The binder covers a largely hydrophobic stretch of β-sheet, with an adjoining helix, on a RelE/ParE family toxin from a Hafniaceae type II toxin-antitoxin system.

Target sequence: MQHGLEPRHWKPRNDLGAGVTEIRINEDNNQHRIIYVATFHECIYVLHCFVKKTQKTSQKDNEIVALRYQEIIKERSLKHG

Starting minibinder, 76 residues: SAIERAKRVVKKLRSGDDVDDDDVEEAEEAAEELAEELIKSGKAKSVKAIPPDSPSEKARFYMGAIILLLIILAQQ

The predicted pose of the binder on its target:
Amino acid sequence: MQHGLEPRHWKPRNDLGAGVTEIRINEDNNQHRIIYVATFHECIYVLHCFVKKTQKTSQKDNEIVALRYQEIIKERSLKHG
Amino acid sequence: SAIERAKRVVKKLRSGDDVDDDDVEEAEEAAEELAEELIKSGKAKSVKAIPPDSPSEKARFYMGAIILLLIILAQQ
């Protein structure tokens, strides 16, 4: 159960886009890995991944996720036909 | 196997060694192989990513992607 990594937090982030999930993995060295994914009909899109060295969260990272989510929505609209 | 390759890549990237272009390419390939395993196993229809441009950010991105895909595969 405990393997030297902290349990993962799977948190919905619909504020960044419908279907967006934030996954936080606690790593050694006071660092956290943050992974943002969007899931639609079994299609998995990895939007962003970074390591947070401090307690500060960058609004830039949220903007990146939101922009990449909009790119996916636009691409999905063009592919469905 | 794609899982063993991916685990080796994660171990190397976590070891604190310098990351070069070969390490980034290996991480990208390992992530692609894991994505194929998810699709073959029916756990995903497709896996897509929009990696960053910088090599150091790209390495972090693919390590995160690999860790995620390993977690999903382990849910069998």
């Amino acid at each position: 159960m405990q393997h030297g990594l902290e349990p993962r937090h799977w948190k919905p982030r619909n504020d960044l886009g419908a279907g967006v999930t934030e996954i936080r993995i606690n790593e050694d060295n006071n660092q956290h890995r943050i992974i943002y994914v969007a899931t639609f009909h079994e299609c998995i899109y990895v939007l962003h991944c970074f390591v947070k060295k401090t307690q500060k969260t960058s609004q830039k990272d949220n903007e990146i996720v939101a922009l990449r989510y909009q790119e996916i929505i636009k691409e999905r609209s063009l592919k469905h036909g | 196997s794609a899982i063993e390759r991916a685990k080796r890549v994660v171990k190397k990237l976590r070891s604190g060694d310098d990351v070069d272009d070969d390490d980034v390419e290996e991480a990208e390939e390992a992530a692609e192989e894991l994505a194929e395993e998810l699709i073959k196993s029916g756990k995903a229809k497709s896996v897509k990513a929009i990696p960053p441009d910088s090599p150091s950010e790209k390495a972090r991105f693919y390590m995160g992607a690999i860790i995620l895909l390993l977690i999903i595969l382990a849910q069998q």

All structures and effects on binding described here come from computation, not experiment. Each round mutates the working design, the best binder so far.

## Round 1: positions 44 and 71

Ala44Met/Ile71Trp enlarges a loop residue against target Ile44 and a helix 3 residue against target Arg8 and Trp10. The variant is a poorer predicted binder and is dropped. Met44 finds no new partner, while Trp71 lies against target Ile23 and Ile25, perhaps too bulky for the original site.

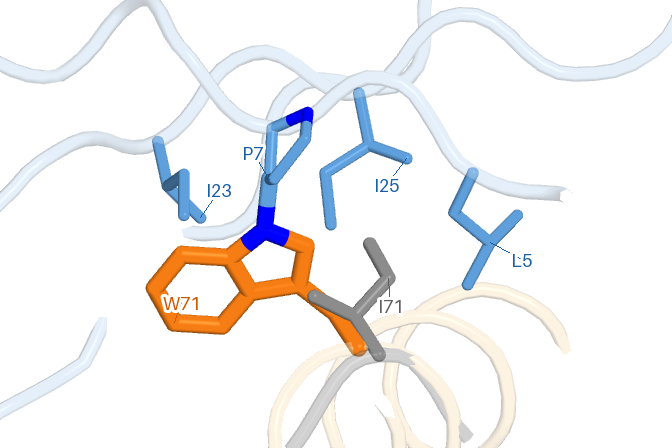
Ile71Trp near target Ile23 and Ile25, with the old binder overlaid on the new pose (old side chain gray, new orange, target residues blue). Only one of the repeated predictions is pictured each time, with dashes for its possible hydrogen bonds; some don't hold up in repeat predictions, and the text doesn't count them.

## Round 2: positions 49 and 50

In Ala49Phe/Ile50Phe, the original strand alanine grazes target Val46, and the loop isoleucine rests on target Arg68. The pair is predicted to stabilize the complex and is kept. Phe49 packs against target Val46, and the binder's Phe50 reaches target Tyr45, Leu47, Arg68 and Ile72. The rings probably bury more nonpolar surface, though their separate shares are unknown.

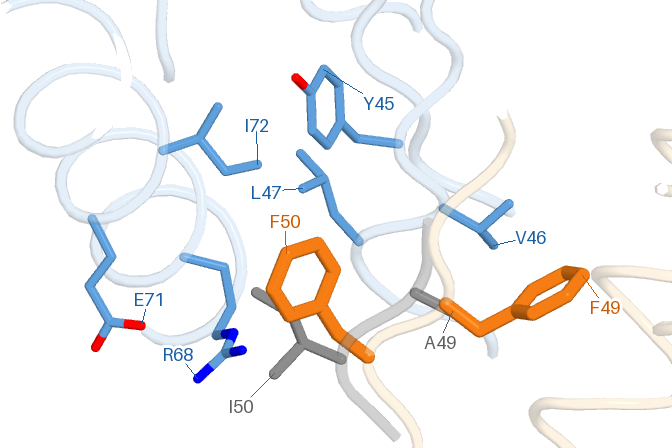
Ala49Phe/Ile50Phe with target Tyr45, Val46, Leu47, Arg68 and Ile72.

## Round 3: positions 38, 47 and 49

Leu38Trp/Val47Leu/Phe49Ile alters two light contacts with target Ile44, from helix 2 and the strand, and the ring on target Val46. This much poorer predicted binder is discarded. All three new side chains pack, but the pose shifts and binder Phe50 loses target Tyr45, suggesting crowding along the strand.

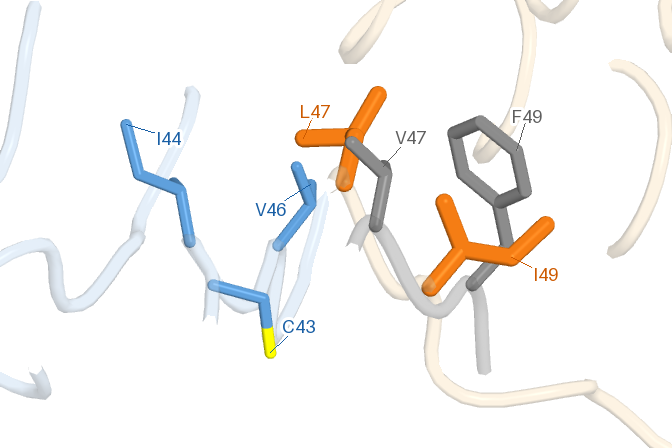
Val47Leu/Phe49Ile beside target Cys43, Ile44 and Val46.

## Round 4: positions 61 and 71

Phe61Trp/Ile71Phe changes helix 3, where Phe61 touches target Val46, His48 and Cys49, and Ile71 touches target Arg8 and Trp10. Predicted to destabilize the complex, the pair is dropped. Trp61 loses target His48, and Phe71 moves to target residues 5–7. Either larger side chain may fit less well.

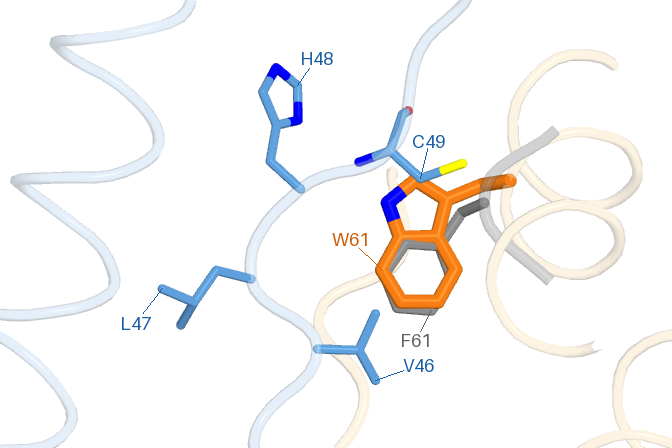
Phe61Trp beside target Val46, His48 and Cys49.

## Round 5: positions 68 and 71

Leu68Ile/Ile71Met replaces helix 3 residues lying on target Ile35 and Val37, and on target Arg8 and Trp10, respectively. Predicted binding is about the same, so the working design stays. Ile68 meets target Ile23 and Ile35, and Met71 meets target Pro7, apparently an even trade of nonpolar contacts.

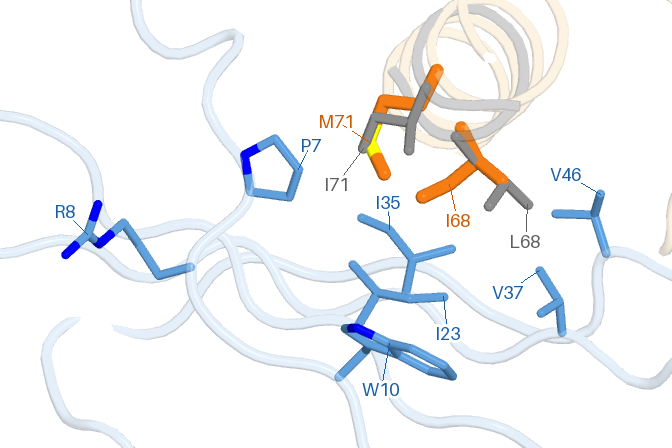
Leu68Ile/Ile71Met among target Pro7, Arg8, Trp10, Ile23 and Ile35.

## Round 6: positions 50, 67 and 71

Phe50Trp/Ile67Met/Ile71Gln alters the ring beside target Tyr45 and two helix 3 isoleucines, one on target Ile25 and Ile35, the other on target Arg8 and Trp10. The set is predicted to destabilize the complex greatly and is rejected. Trp50 keeps the old contacts and adds a hydrogen bond to target Glu71. The cost may lie in helix 3, where Met67 trades target Ile35 for Glu27 and His32, and polar Gln71 loses target Trp10.

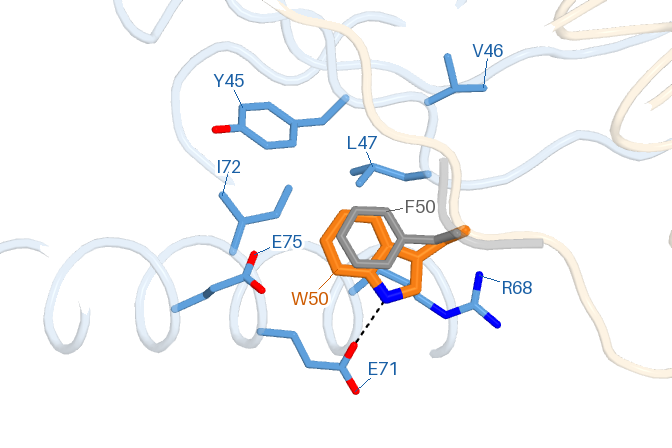
Phe50Trp with target Tyr45, Leu47, Arg68, Glu71 and Ile72.

## Round 7: positions 61 and 71

Phe61Trp/Ile71Ala enlarges the ring on target His48 and trims the side chain on target Arg8 and Trp10. The result is a poorer predicted binder and is not kept. Trp61 again loses target His48, and Ala71 touches only target Pro7. Tryptophan is a suspect shared with round 4, but neither round isolates it.

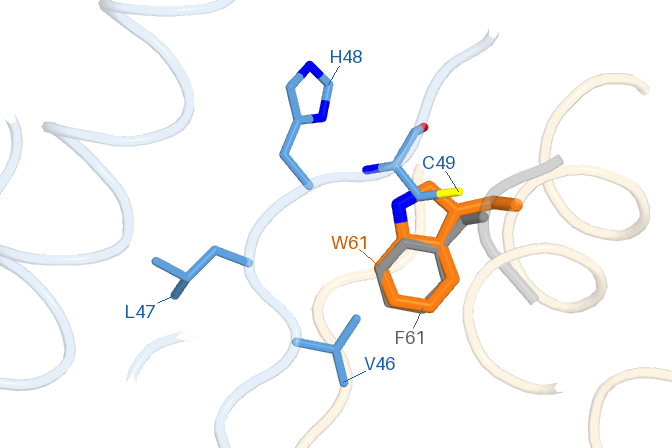
Phe61Trp against target residues Val46 to Cys49.

## Round 8: positions 14, 49 and 61

Arg14Tyr/Phe49Ile/Phe61Lys replaces a helix 1 arginine, salt-bridged to target Glu27, and both rings on target Val46. These mutations are predicted to destabilize the complex and are dropped. Tyr14 touches target Glu27 without pairing its charge, Ile49 retains target Val46, and Lys61 only brushes target His48 and Cys49. Lost charge pairing and lost packing could both contribute.

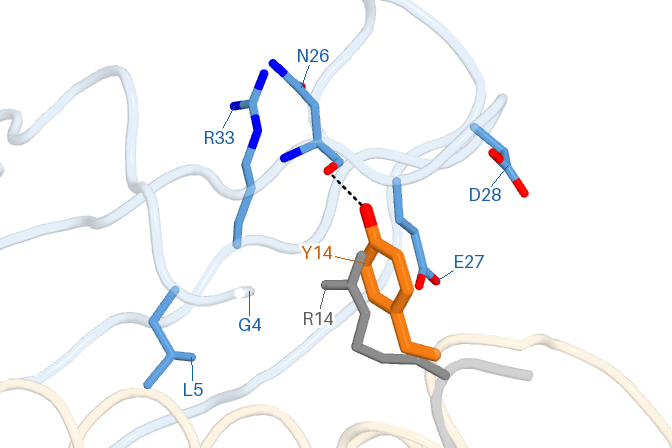
Arg14Tyr near target Gly4 and Glu27.

## Round 9: positions 48 and 50

Lys48Leu/Phe50Asn changes a strand residue that hydrogen-bonds to the backbone of target Ile44 and Val46, and the ring between the target's sheet and helix. A poorer predicted binder results, and the working design stands. Leu48 preserves the strand pairing. Asn50 hydrogen-bonds to target Glu71 but gives up target Tyr45, Leu47 and Ile72, probably a poor exchange.

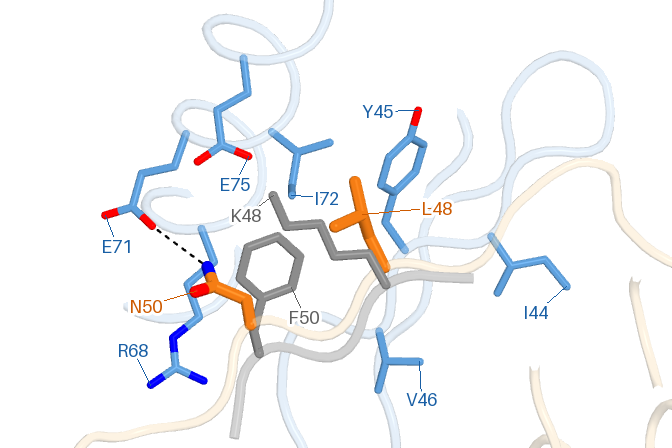
Lys48Leu/Phe50Asn with target Tyr45, Arg68, Glu71 and Ile72.

## Round 10: positions 45 and 61

Lys45Pro/Phe61Tyr replaces a loop lysine, backbone-bonded to target Glu42, and adds a hydroxyl to the ring on target Val46, His48 and Cys49. This is a better predicted binder and becomes the working design. In a shifted pose, Tyr61 keeps the ring contacts and hydrogen-bonds to the backbone of target Val46. Pro45 loses the backbone bond but rests on target Glu42 and Cys43. The new hydrogen bond, a stiffer loop or both may explain the gain.

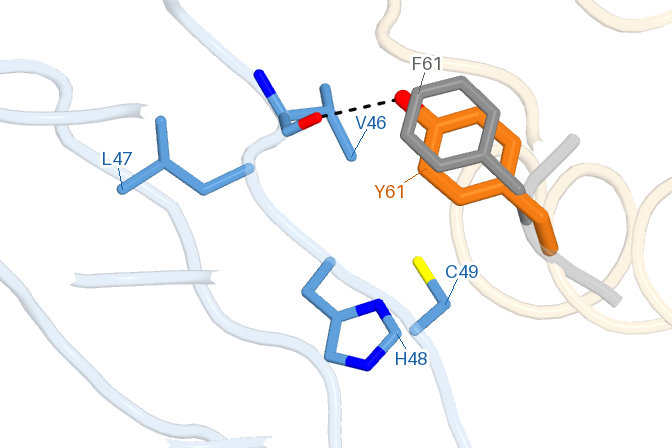
Phe61Tyr beside target Val46, His48 and Cys49.

## Round 11: positions 61 and 71

Tyr61Lys/Ile71Met exchanges the tyrosine bonded to target Val46 and an isoleucine that now grazes target Ile25. The variant is a far poorer predicted binder and is discarded. No reliable pose emerges, so loss of the ring and its hydrogen bond is only a plausible cause.

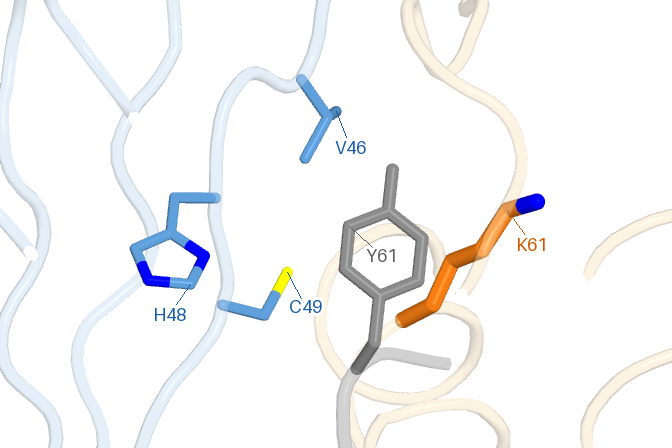
Tyr61Lys with target Val46, His48 and Cys49.

## Round 12: positions 44, 63 and 70

Ala44Met/Met63Leu/Leu70Tyr alters the loop contact with target Ile44 and two helix 3 residues: Met63 skims target His32, and Leu70 has no steady partner. Predicted stability is essentially unchanged, and nothing is carried forward. Met44 and Leu63 keep their predecessors' contacts and Tyr70 just reaches target His3, so little extra surface seems to be buried.

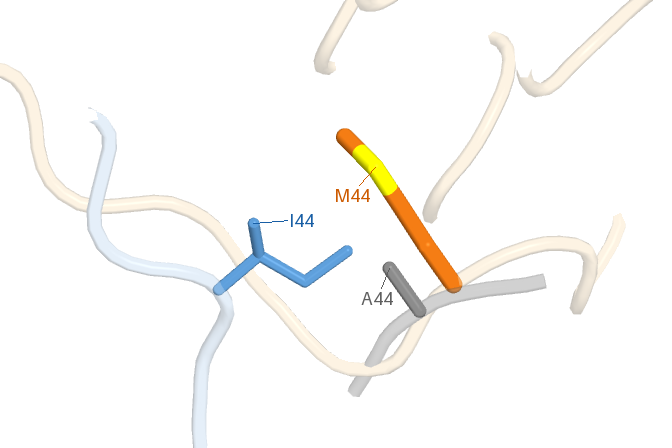
Ala44Met beside target Ile44.

## Round 13: positions 19, 48 and 60

Val19Pro/Lys48Arg/Arg60Ala changes a loop residue with no steady contact, the strand lysine on target Tyr45, and a helix 3 arginine on target Phe50 and Val51. Together they are predicted to stabilize the complex, and all are kept. Arg48 retains the strand pairing and adds a salt bridge to target Glu75. Since Pro19 stays off the interface and Ala60 makes only faint contact, the bridge is the likeliest explanation, although it is not isolated.

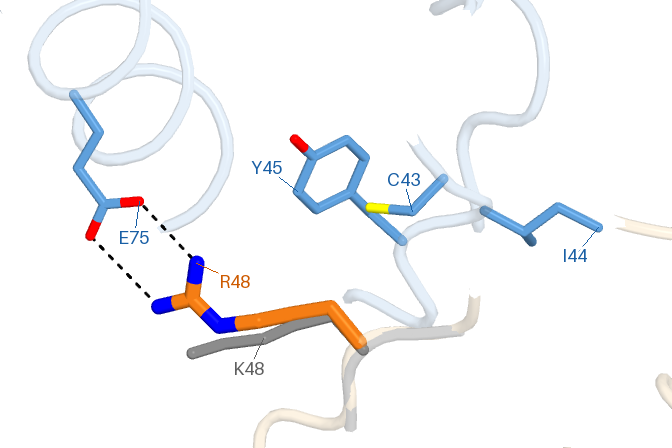
Lys48Arg with target Ile44, Tyr45 and Glu75.

## Round 14: positions 61 and 65

Tyr61Ile/Ala65Met replaces the tyrosine on target Val46, His48 and Cys49, and an alanine one turn along that lightly touches the same strand. The pair is predicted to destabilize the complex severely and is dropped. The pose is too uncertain to supply contacts; ring loss or crowding by methionine could be responsible.

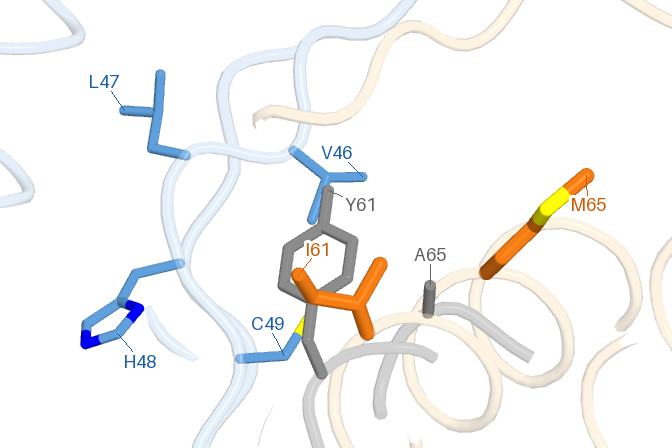
Tyr61Ile/Ala65Met near target residues Val46 to Cys49.

## Round 15: positions 68 and 72

Leu68Asn/Ile72Gln puts amides on helix 3, where Leu68 now lies on target Ile34, Tyr36 and Val46, and binder Ile72 brushes target Ile44. The outcome is a much poorer predicted binder, which is rejected. Both new residues meet target Ile25 in a shifted pose, Asn68 hydrogen-bonds to target Glu27, and binder Arg48 loses its salt bridge. Polar groups probably suit the hydrophobic sheet poorly, because burying them costs their bonds to water.

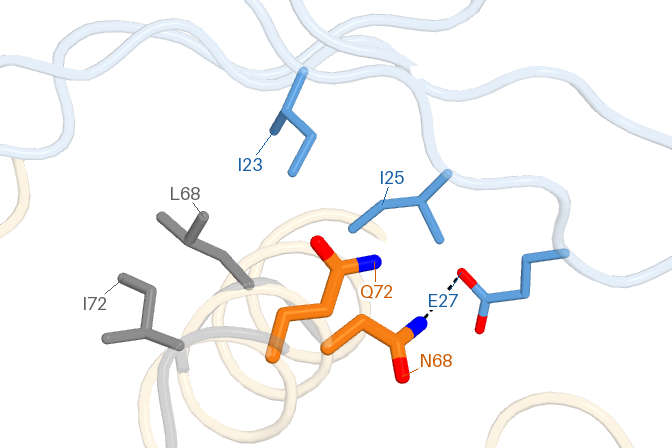
Leu68Asn/Ile72Gln near target Ile23, Ile25 and Glu27, with the old binder overlaid on the new pose.

## Round 16: positions 48 and 71

Arg48Lys/Ile71Val shortens the strand residue paired with target Glu75 and the helix 3 residue on target Arg8. It is predicted to destabilize the complex and is not kept. Val71 still touches target Arg8, whereas Lys48 keeps the strand pairing without the salt bridge. This supports a role for arginine's reach, though valine may share the cost.

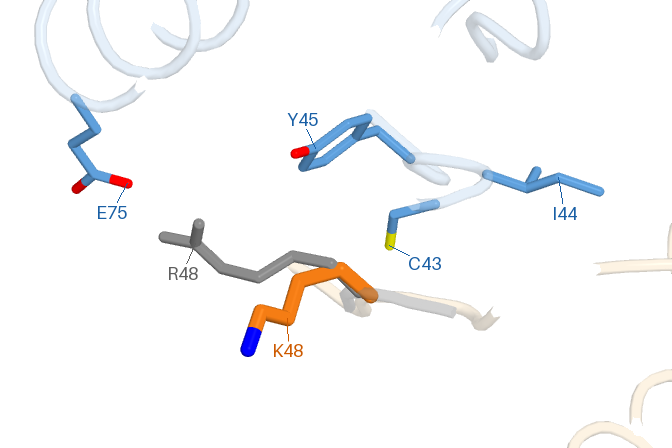
Arg48Lys beside target Cys43, Ile44, Tyr45 and Glu75.

## The resulting design

The best design comes from round 13. It carries Val19Pro/Lys45Pro/Lys48Arg/Ala49Phe/Ile50Phe/Arg60Ala/Phe61Tyr and is a far better predicted binder than the starting design, with a confidently modelled interface.

Final sequence: SAIERAKRVVKKLRSGDDPDDDDVEEAEEAAEELAEELIKSGKAPSVRFFPPDSPSEKAAYYMGAIILLLIILAQQ

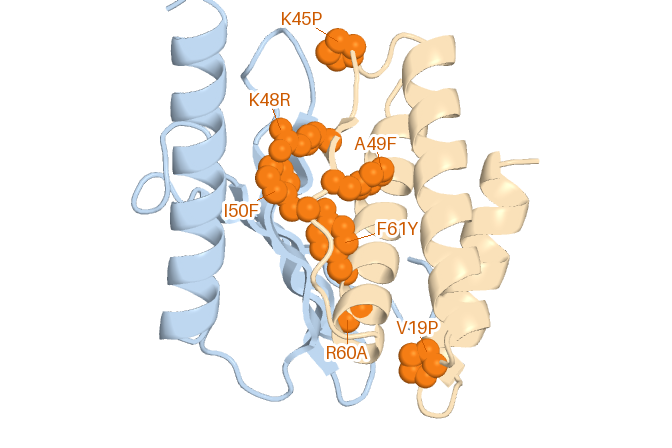
The final complex, with the target pale blue, the binder pale orange and side chains that differ from the start as orange spheres.

## What the target wants

The predictions favor a binder whose residues 46 and 48 pair with the backbone of target Ile44 and Val46. Around that pairing, they favor proline at binder position 45, arginine at 48 to reach target Glu75, and phenylalanines at 49 and 50, the latter spanning the target's sheet and helix.

On helix 3, they favor tyrosine at 61, which both packs and hydrogen-bonds, and aliphatic side chains at 67, 68 and 71 over the sheet. Binder Arg14 supplies a further salt bridge, to target Glu27.

Because the mutations come in groups, these individual preferences remain inferences. With that caution, the predictions argue against replacing the ring at 61 with a non-aromatic side chain or tryptophan, placing amides at 50, 68, 71 or 72, and putting large aromatics at 71.